# Mutating a minibinder against an OsmC family peroxiredoxin

A cysteine sits in a helix at the heart of this binding site, amid largely nonpolar side chains, with histidines toward one edge. The target is an OsmC family peroxiredoxin from Chloroflexota, and the binder is a helical protein of 79 residues.

Target sequence: MSERVVVYQDKSFRTSFRAADPNEEDNSIIETVMHLHNLTPYGMLLASLGACTAIVVNTYARNHGIPLRGISVDSAYERVFADDCEDCDIENNYEEVIREKVEFEGDLDESQLKRLHKVVKACSVRRLLENGIRVISD

Starting binder: SSEERDKFLMLLAAMAFHLLLAAAANDDDEDFEFFKKMFQFANDLAKKSKDPKVRKKAKDKEKDFNKVVKAYEERKAAQ

In silico complex, binder last:
Amino acid sequence: MSERVVVYQDKSFRTSFRAADPNEEDNSIIETVMHLHNLTPYGMLLASLGACTAIVVNTYARNHGIPLRGISVDSAYERVFADDCEDCDIENNYEEVIREKVEFEGDLDESQLKRLHKVVKACSVRRLLENGIRVISD
Amino acid sequence: SSEERDKFLMLLAAMAFHLLLAAAANDDDEDFEFFKKMFQFANDLAKKSKDPKVRKKAKDKEKDFNKVVKAYEERKAAQ
């Protein structure tokens, strides 16, 4: 199973979503999402992260006169196992991560790109995920 | 804990809001209704939080939500 969602938003804030088929092992093939509510729970999380990132960057670019034509946010959910733990089993020694790749379209100089990369971190969904939600067993 | 519940509710509301915006941009009534209900569920609970900072954020977000819903419904009624 692989969860991957690519979000694209143009300068008019029109937003499209493409996702890997969760029943396919190969997540390099992504198809247009017709209805977001048909995504898996992880797909919805990835879609919301990408949409949040896109709107924050797009809003910043518009407000600061940066000539951004579009933004692509490619997010994949992964499990990463500790390589150096001899006594660990797979289920006790893995991390769940979201790998995010952001690409900017436009005639942008290096200063503008650096500013946009910083703004990516301002997304509220990202901040909530990075601050964590603990599951406490009683 | 109420703090952990508040973080979850705020995450769920944020997810729903951004997907609601996308549904509106796509003119997708099914998605719009789905994420509208998801936002209302999460944000209405956040408005009842014991933490006044959480209640304030929820009320501010509700204002944004109401504008989005009003604009979408008015556009659909004109069609």
């Amino acid at each position: 199973m692989s969860e991957r969602v690519v979000v694209y938003q143009d300068k008019s804030f029109r937003t499209s979503f493409r996702a890997a088929d969760p029943n396919e092992e190969d997540n390099s093939i992504i198809e247009t999402v017709m209805h977001l509510h048909n995504l898996t729970p992880y797909g919805m999380l990835l879609a919301s992260l990408g949409a949040c990132t896109a709107i924050v960057v797009n809003t910043y670019a518009r407000n600061h006169g940066i000539p951004l034509r579009g933004i692509s946010v490619d997010s994949a959910y992964e499990r990463v196992f500790a390589d150096d733990c001899e006594d660990c089993d797979i289920e006790n020694n893995y991390e769940e991560v979201i790998r995010e790749k952001v690409e900017f379209e436009g005639d942008l100089d290096e200063s503008q790109l650096k500013r946009l990369h910083k703004v990516v971190k301002a997304c509220s969904v990202r901040r909530l995920l990075e601050n964590g939600i603990r599951v406490i067993s009683d | 804990s109420s703090e952990e519940r508040d973080k979850f509710l705020m995450l769920l509301a944020a997810m729903a809001f951004h997907l609601l915006l996308a549904a509106a941009a796509n003119d997708d009534d099914e998605d719009f209704e789905f994420f509208k209900k998801m936002f209302q569920f999460a944000n209405d609970l956040a408005k009842k939080s014991k933490d006044p900072k959480v209640r304030k954020k929820a009320k501010d977000k509700e204002k944004d939500f109401n504008k989005v819903v009003k604009a979408y419904e008015e556009r659909k009624a004109a069609q």

All structures and binding outcomes here are computed, and none is measured. Mutations are always in the binder, and each variant is built on, and compared with, the best design so far.

## H18->W + F34->Y

This pair is predicted to bind far better. In the binder's first helix, H18 meets only target C52, whereas W18 also reaches I55 and V56 and hydrogen-bonds to S124. The larger ring plausibly buries more nonpolar surface while its NH finds a partner. In the second helix, Y34 retains the contacts with target H37 and M44. Neither mutation is tested alone, and both carry forward.

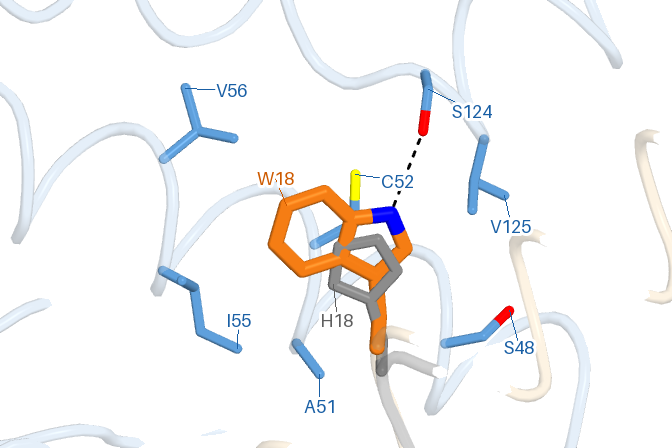
H18->W beside target C52, I55, V56 and S124, with the old side chain gray, the new one orange and the target blue. Only one of the repeated predictions is pictured each time, with dashes for its possible hydrogen bonds; the discussion ignores those that don't recur across predictions.

## E4->D + W18->Y

The modelled interaction gets weaker. D4 preserves the salt bridge to target R134. Y18 touches target A51, C52 and I55 but gives up V56 and the S124 hydrogen bond, suggesting that a smaller aromatic ring fits less well. Neither mutation is kept.

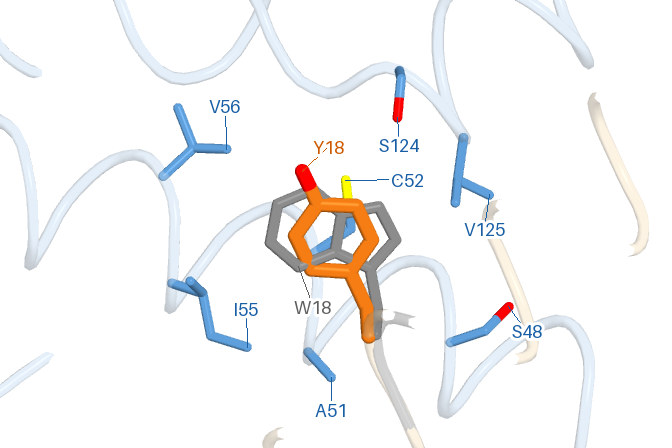
W18->Y with target A51, C52, I55, V56 and S124.

## F8->I + D28->E + Y34->L

Together these are predicted to be harmful, and they are dropped. I8 makes firmer contact with target I133 than F8 does. However, lengthening D28 in the binder's loop removes its hydrogen bond to target H35, and L34 keeps target H37 but loses M44. Either loss could matter.

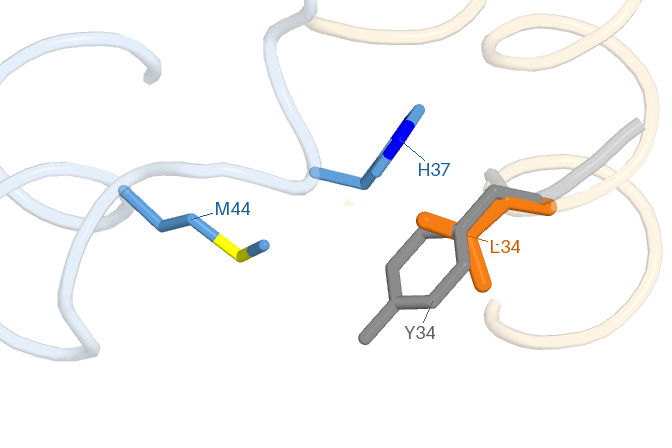
Y34->L near target H37 and M44.

## K7->R + A22->K + D28->P

This variant is predicted to bind much worse and is discarded; the model cannot place it reliably. Beforehand, K7 lies against target I133, A22 against T15 and F17, and D28 bonds to H35. A long, charged lysine may not fit alanine's space, and proline cannot reproduce aspartate's side-chain hydrogen bond.

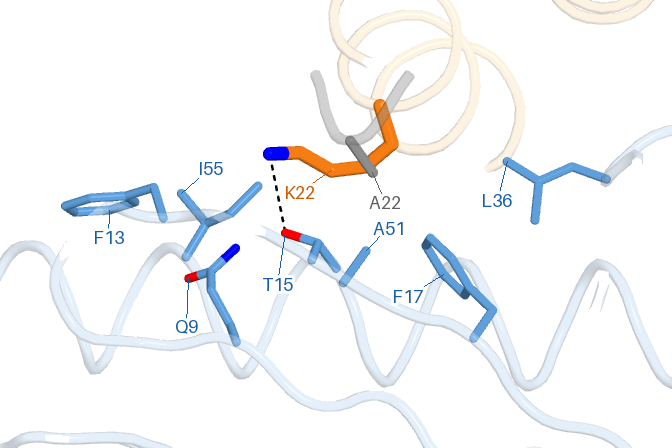
A22->K among target F13, T15, F17 and I55.

## L19->F + A25->P + D31->E

The combination is predicted to be strongly deleterious, with no dependable bound structure, and is rejected. L19 normally nestles among target F17, L36, A47 and S48, where a ring may be too bulky. D31 hydrogen-bonds to the backbone of target L36 and H37, a geometry that an extra methylene could upset. Proline at 25 may also distort the first helix.

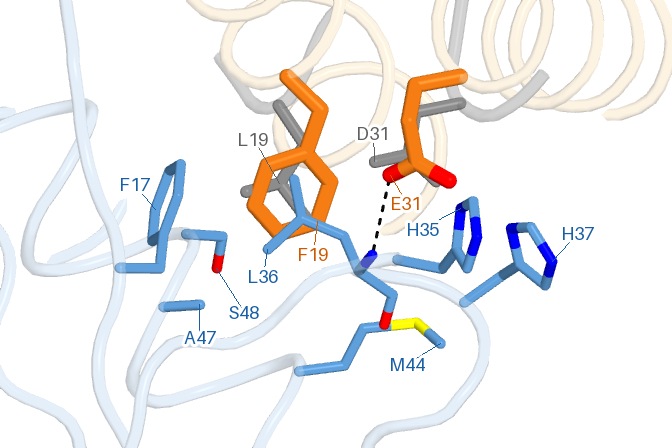
L19->F and D31->E with target F17, L36, H37, A47 and S48.

## A25->S + F35->K

The modelled interaction gets much weaker, and the binder's placement becomes uncertain. A25 only grazes target F13 and R14, while F35 rests against L36. Putting a charge on that nonpolar contact is the likelier cause, although it is not isolated. The best design so far stands.

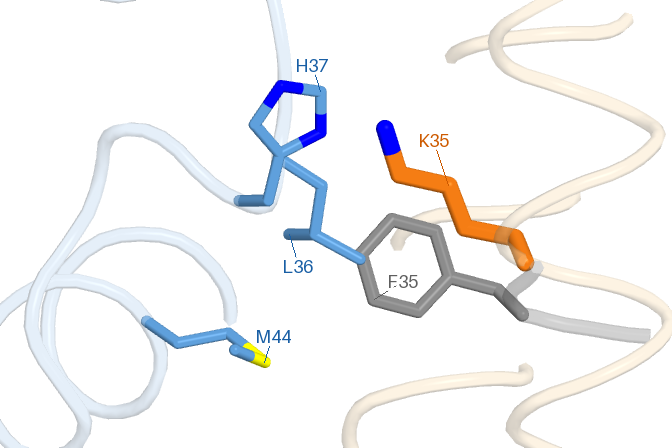
F35->K near target L36, H37 and M44.

## E4->Q + W18->I

These mutations are predicted to be deleterious and are left behind. Q4 exchanges the salt bridge with target R134 for a hydrogen bond to its backbone. I18 touches target S48, A51, C52 and I55 but, like tyrosine, misses V56 and S124. Nonpolar character alone seems insufficient here, though both comparisons also alter position 4.

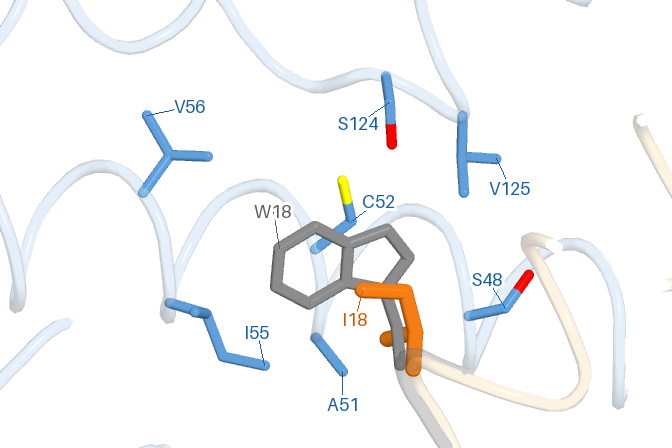
W18->I with target S48, A51, C52, I55, V56 and S124.

## L19->E + F35->I

Predicted binding is far worse, so neither is retained. No trustworthy arrangement emerges, leaving only the old contacts to reason from. Glutamate would bring a charge into the largely nonpolar space by target F17 and A47, and isoleucine may cover target L36 less well than phenylalanine.

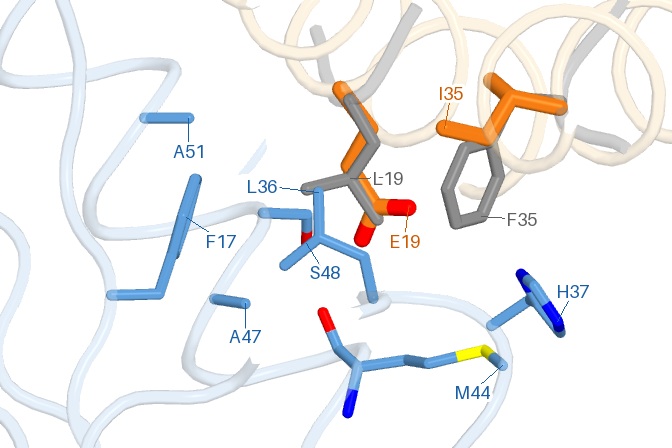
L19->E and F35->I, laid onto the earlier design's pose, near target F17, L36, A47 and S48.

## S2->E + F8->S

The pair is predicted to be helpful and joins the best design so far. Position 2 has no lasting target contact before or after. S8 gives up a faint touch on target I133, and binder E4 stops leaning on target R134. These contacts do not explain the gain.

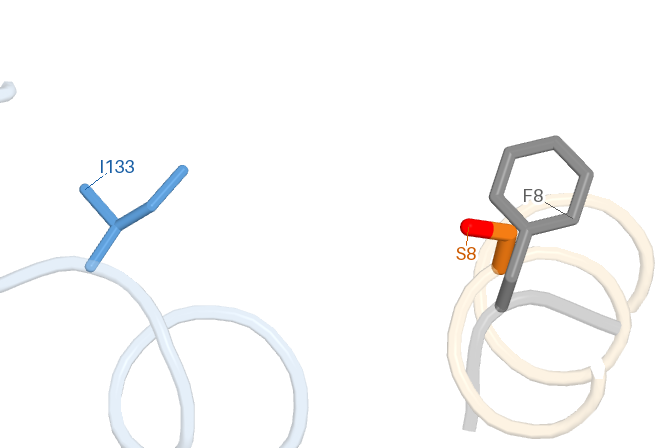
F8->S near target I133.

## R5->K + F17->Y + M38->F

The modelled interaction gets stronger, and all three carry forward. Binder positions 5 and 17 make no consistent target contact in either form. In the second helix, F38 reaches target M44, which M38 does not. Aromatic rings sit well against methionine, so this is a plausible, though unisolated, source of the benefit.

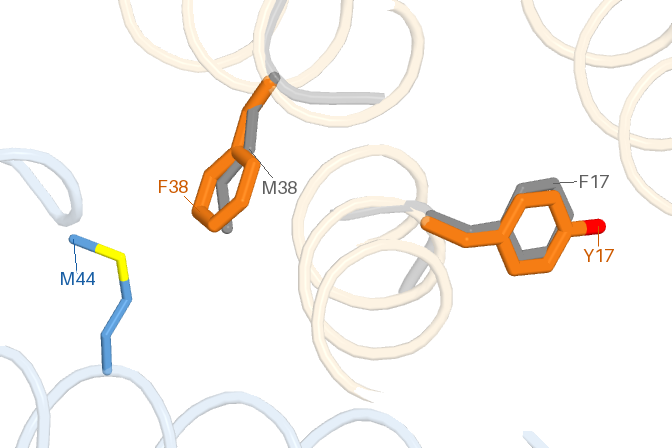
M38->F and F17->Y, shown with target M44.

## M10->E + A14->W + L19->T

This variant is predicted to bind far worse and is set aside. E10 lies more firmly against target L128. W14 presses on target S124, where alanine only skims S124, V125 and L128. T19 keeps target S48 and gains L36 but loses F17 and A47, while binder L11 loses target L129. Crowding at 14 and poorer filling at 19 are both possible causes.

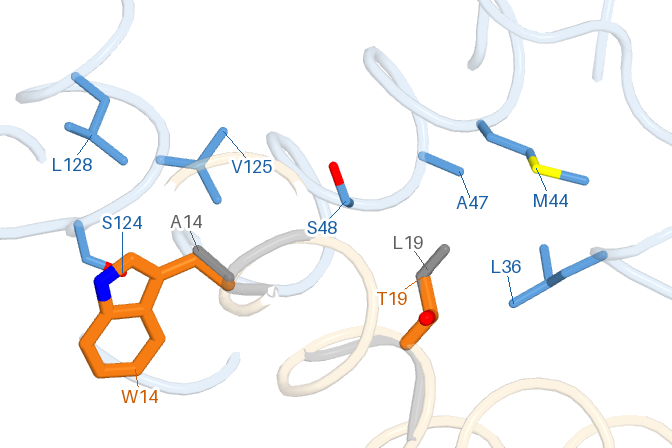
L19->T and A14->W with target L36, A47, S48, S124 and L128.

## S8->M + L11->Y

The pair is predicted to be very harmful and is not adopted. M8 gains a solid contact with target I133. Y11 still meets target L45, L128 and I133 but loses L129, and binder M15 loses target L45. A rigid ring with a hydroxyl may suit this aliphatic patch less well than leucine.

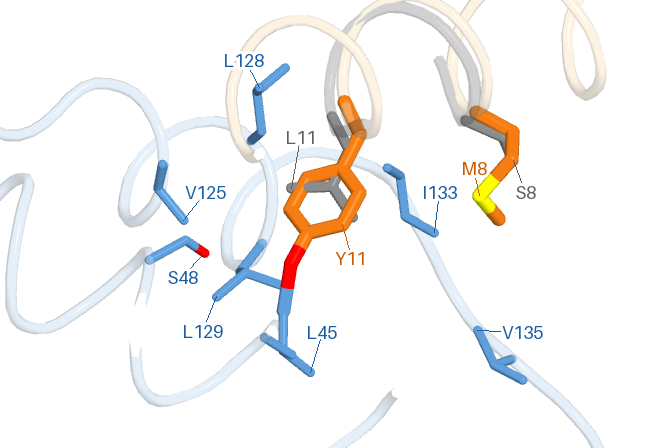
L11->Y and S8->M among target L45, L128, L129 and I133.

## M10->Q + A46->L

These are predicted to be neutral, so the best design so far is unchanged. Q10 brushes target L128 just as methionine does, and binder position 46 stays out of regular contact with the target. Neither appears to contribute much to the interface.

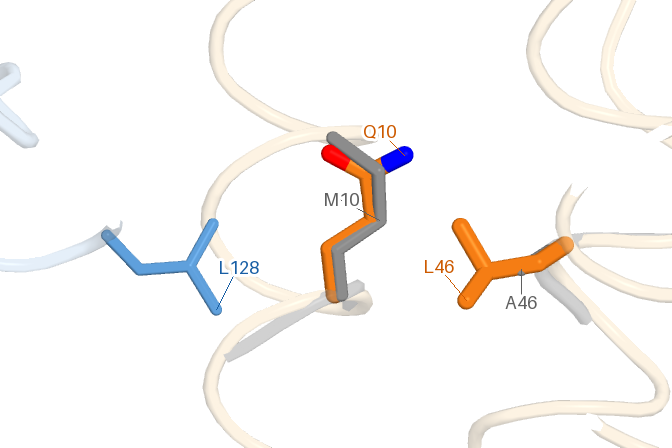
The M10->Q + A46->L variant, shown with target L128.

## M10->Q + E30->D

Predicted binding stays about the same, and the variant is not kept. Q10 again skims target L128. The shorter D30 loses glutamate's hydrogen bond to target H37 and hardly reaches that residue, which suggests that the bond is dispensable.

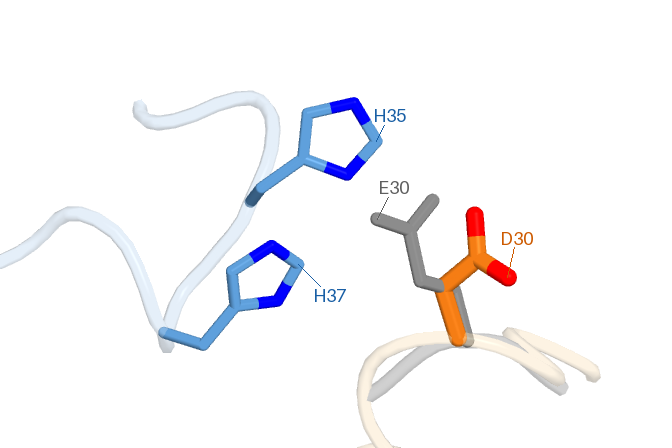
E30->D near target H35 and H37.

## A16->G + E30->D

This pair is predicted to be harmless but brings no gain and is not taken up. Binder position 16 has no persistent target contact either way. D30 now loses touch with target H37 altogether, further evidence that this contact matters little.

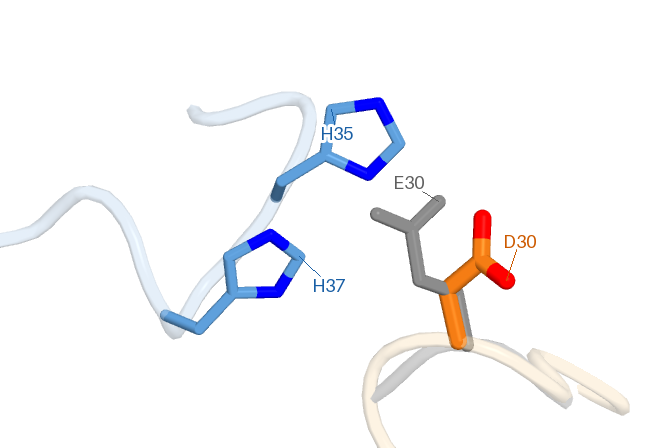
E30->D beside target H35 and H37.

## E4->K + L19->G + A25->L

The modelled interaction gets far weaker, with no reliable docking, and the mutations are dropped. By this stage E4 contacts target I136, and A25 contacts F13. Glycine would empty leucine's place beside target F17, A47 and S48 and could loosen the helix. The charge reversal at 4 and added bulk at 25 may also contribute.

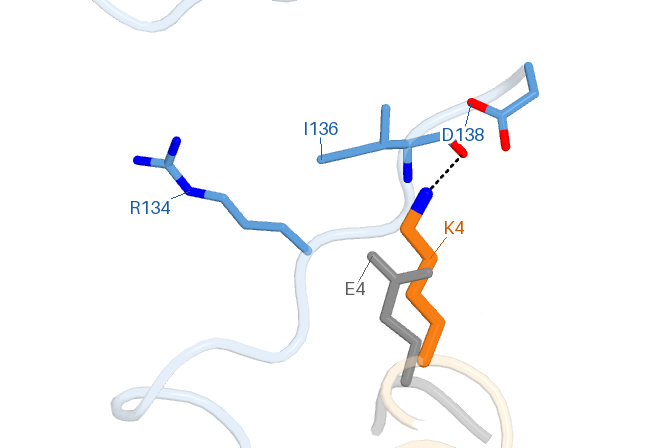
E4->K near target R134, I136 and D138.

## The resulting design

The best design overall carries S2->E + R5->K + F8->S + F17->Y + H18->W + F34->Y + M38->F. It is predicted to bind far better than the starting binder, with a confidently modelled interface.

Final binder: SEEEKDKSLMLLAAMAYWLLLAAAANDDDEDFEYFKKFFQFANDLAKKSKDPKVRKKAKDKEKDFNKVVKAYEERKAAQ

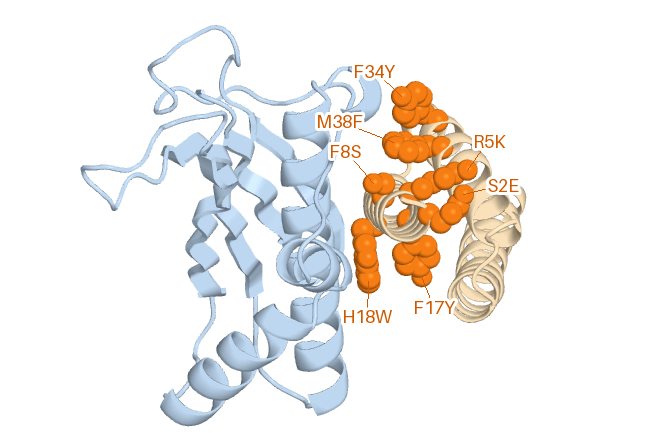
The final complex, with the target pale blue, the binder pale orange and side chains that differ from the start as orange spheres.

## What this target wants

The predictions favor a nonpolar face on the binder's first helix. W18 spans target C52, I55 and V56 and hydrogen-bonds to S124. L11 and M15 cover the patch around target L45, while L19 and the small A22 meet target F17. Every variant replacing L19, whether with a larger, smaller, polar or charged residue, is predicted to bind far worse, although each carries other mutations.

On the second helix, the predictions favor D31 bonding to the backbone of target L36 and H37, with aromatic Y34, F35 and F38 over target H37, L36 and M44. Binder positions 10, 16, 30 and 46 appear tolerant of the substitutions tried.

With the caveat that mutations are only tested in groups, the modelled results argue against shrinking W18, placing large rings at 11 or 14, introducing charge at 19, 22 or 35, and putting proline at 25 or 28.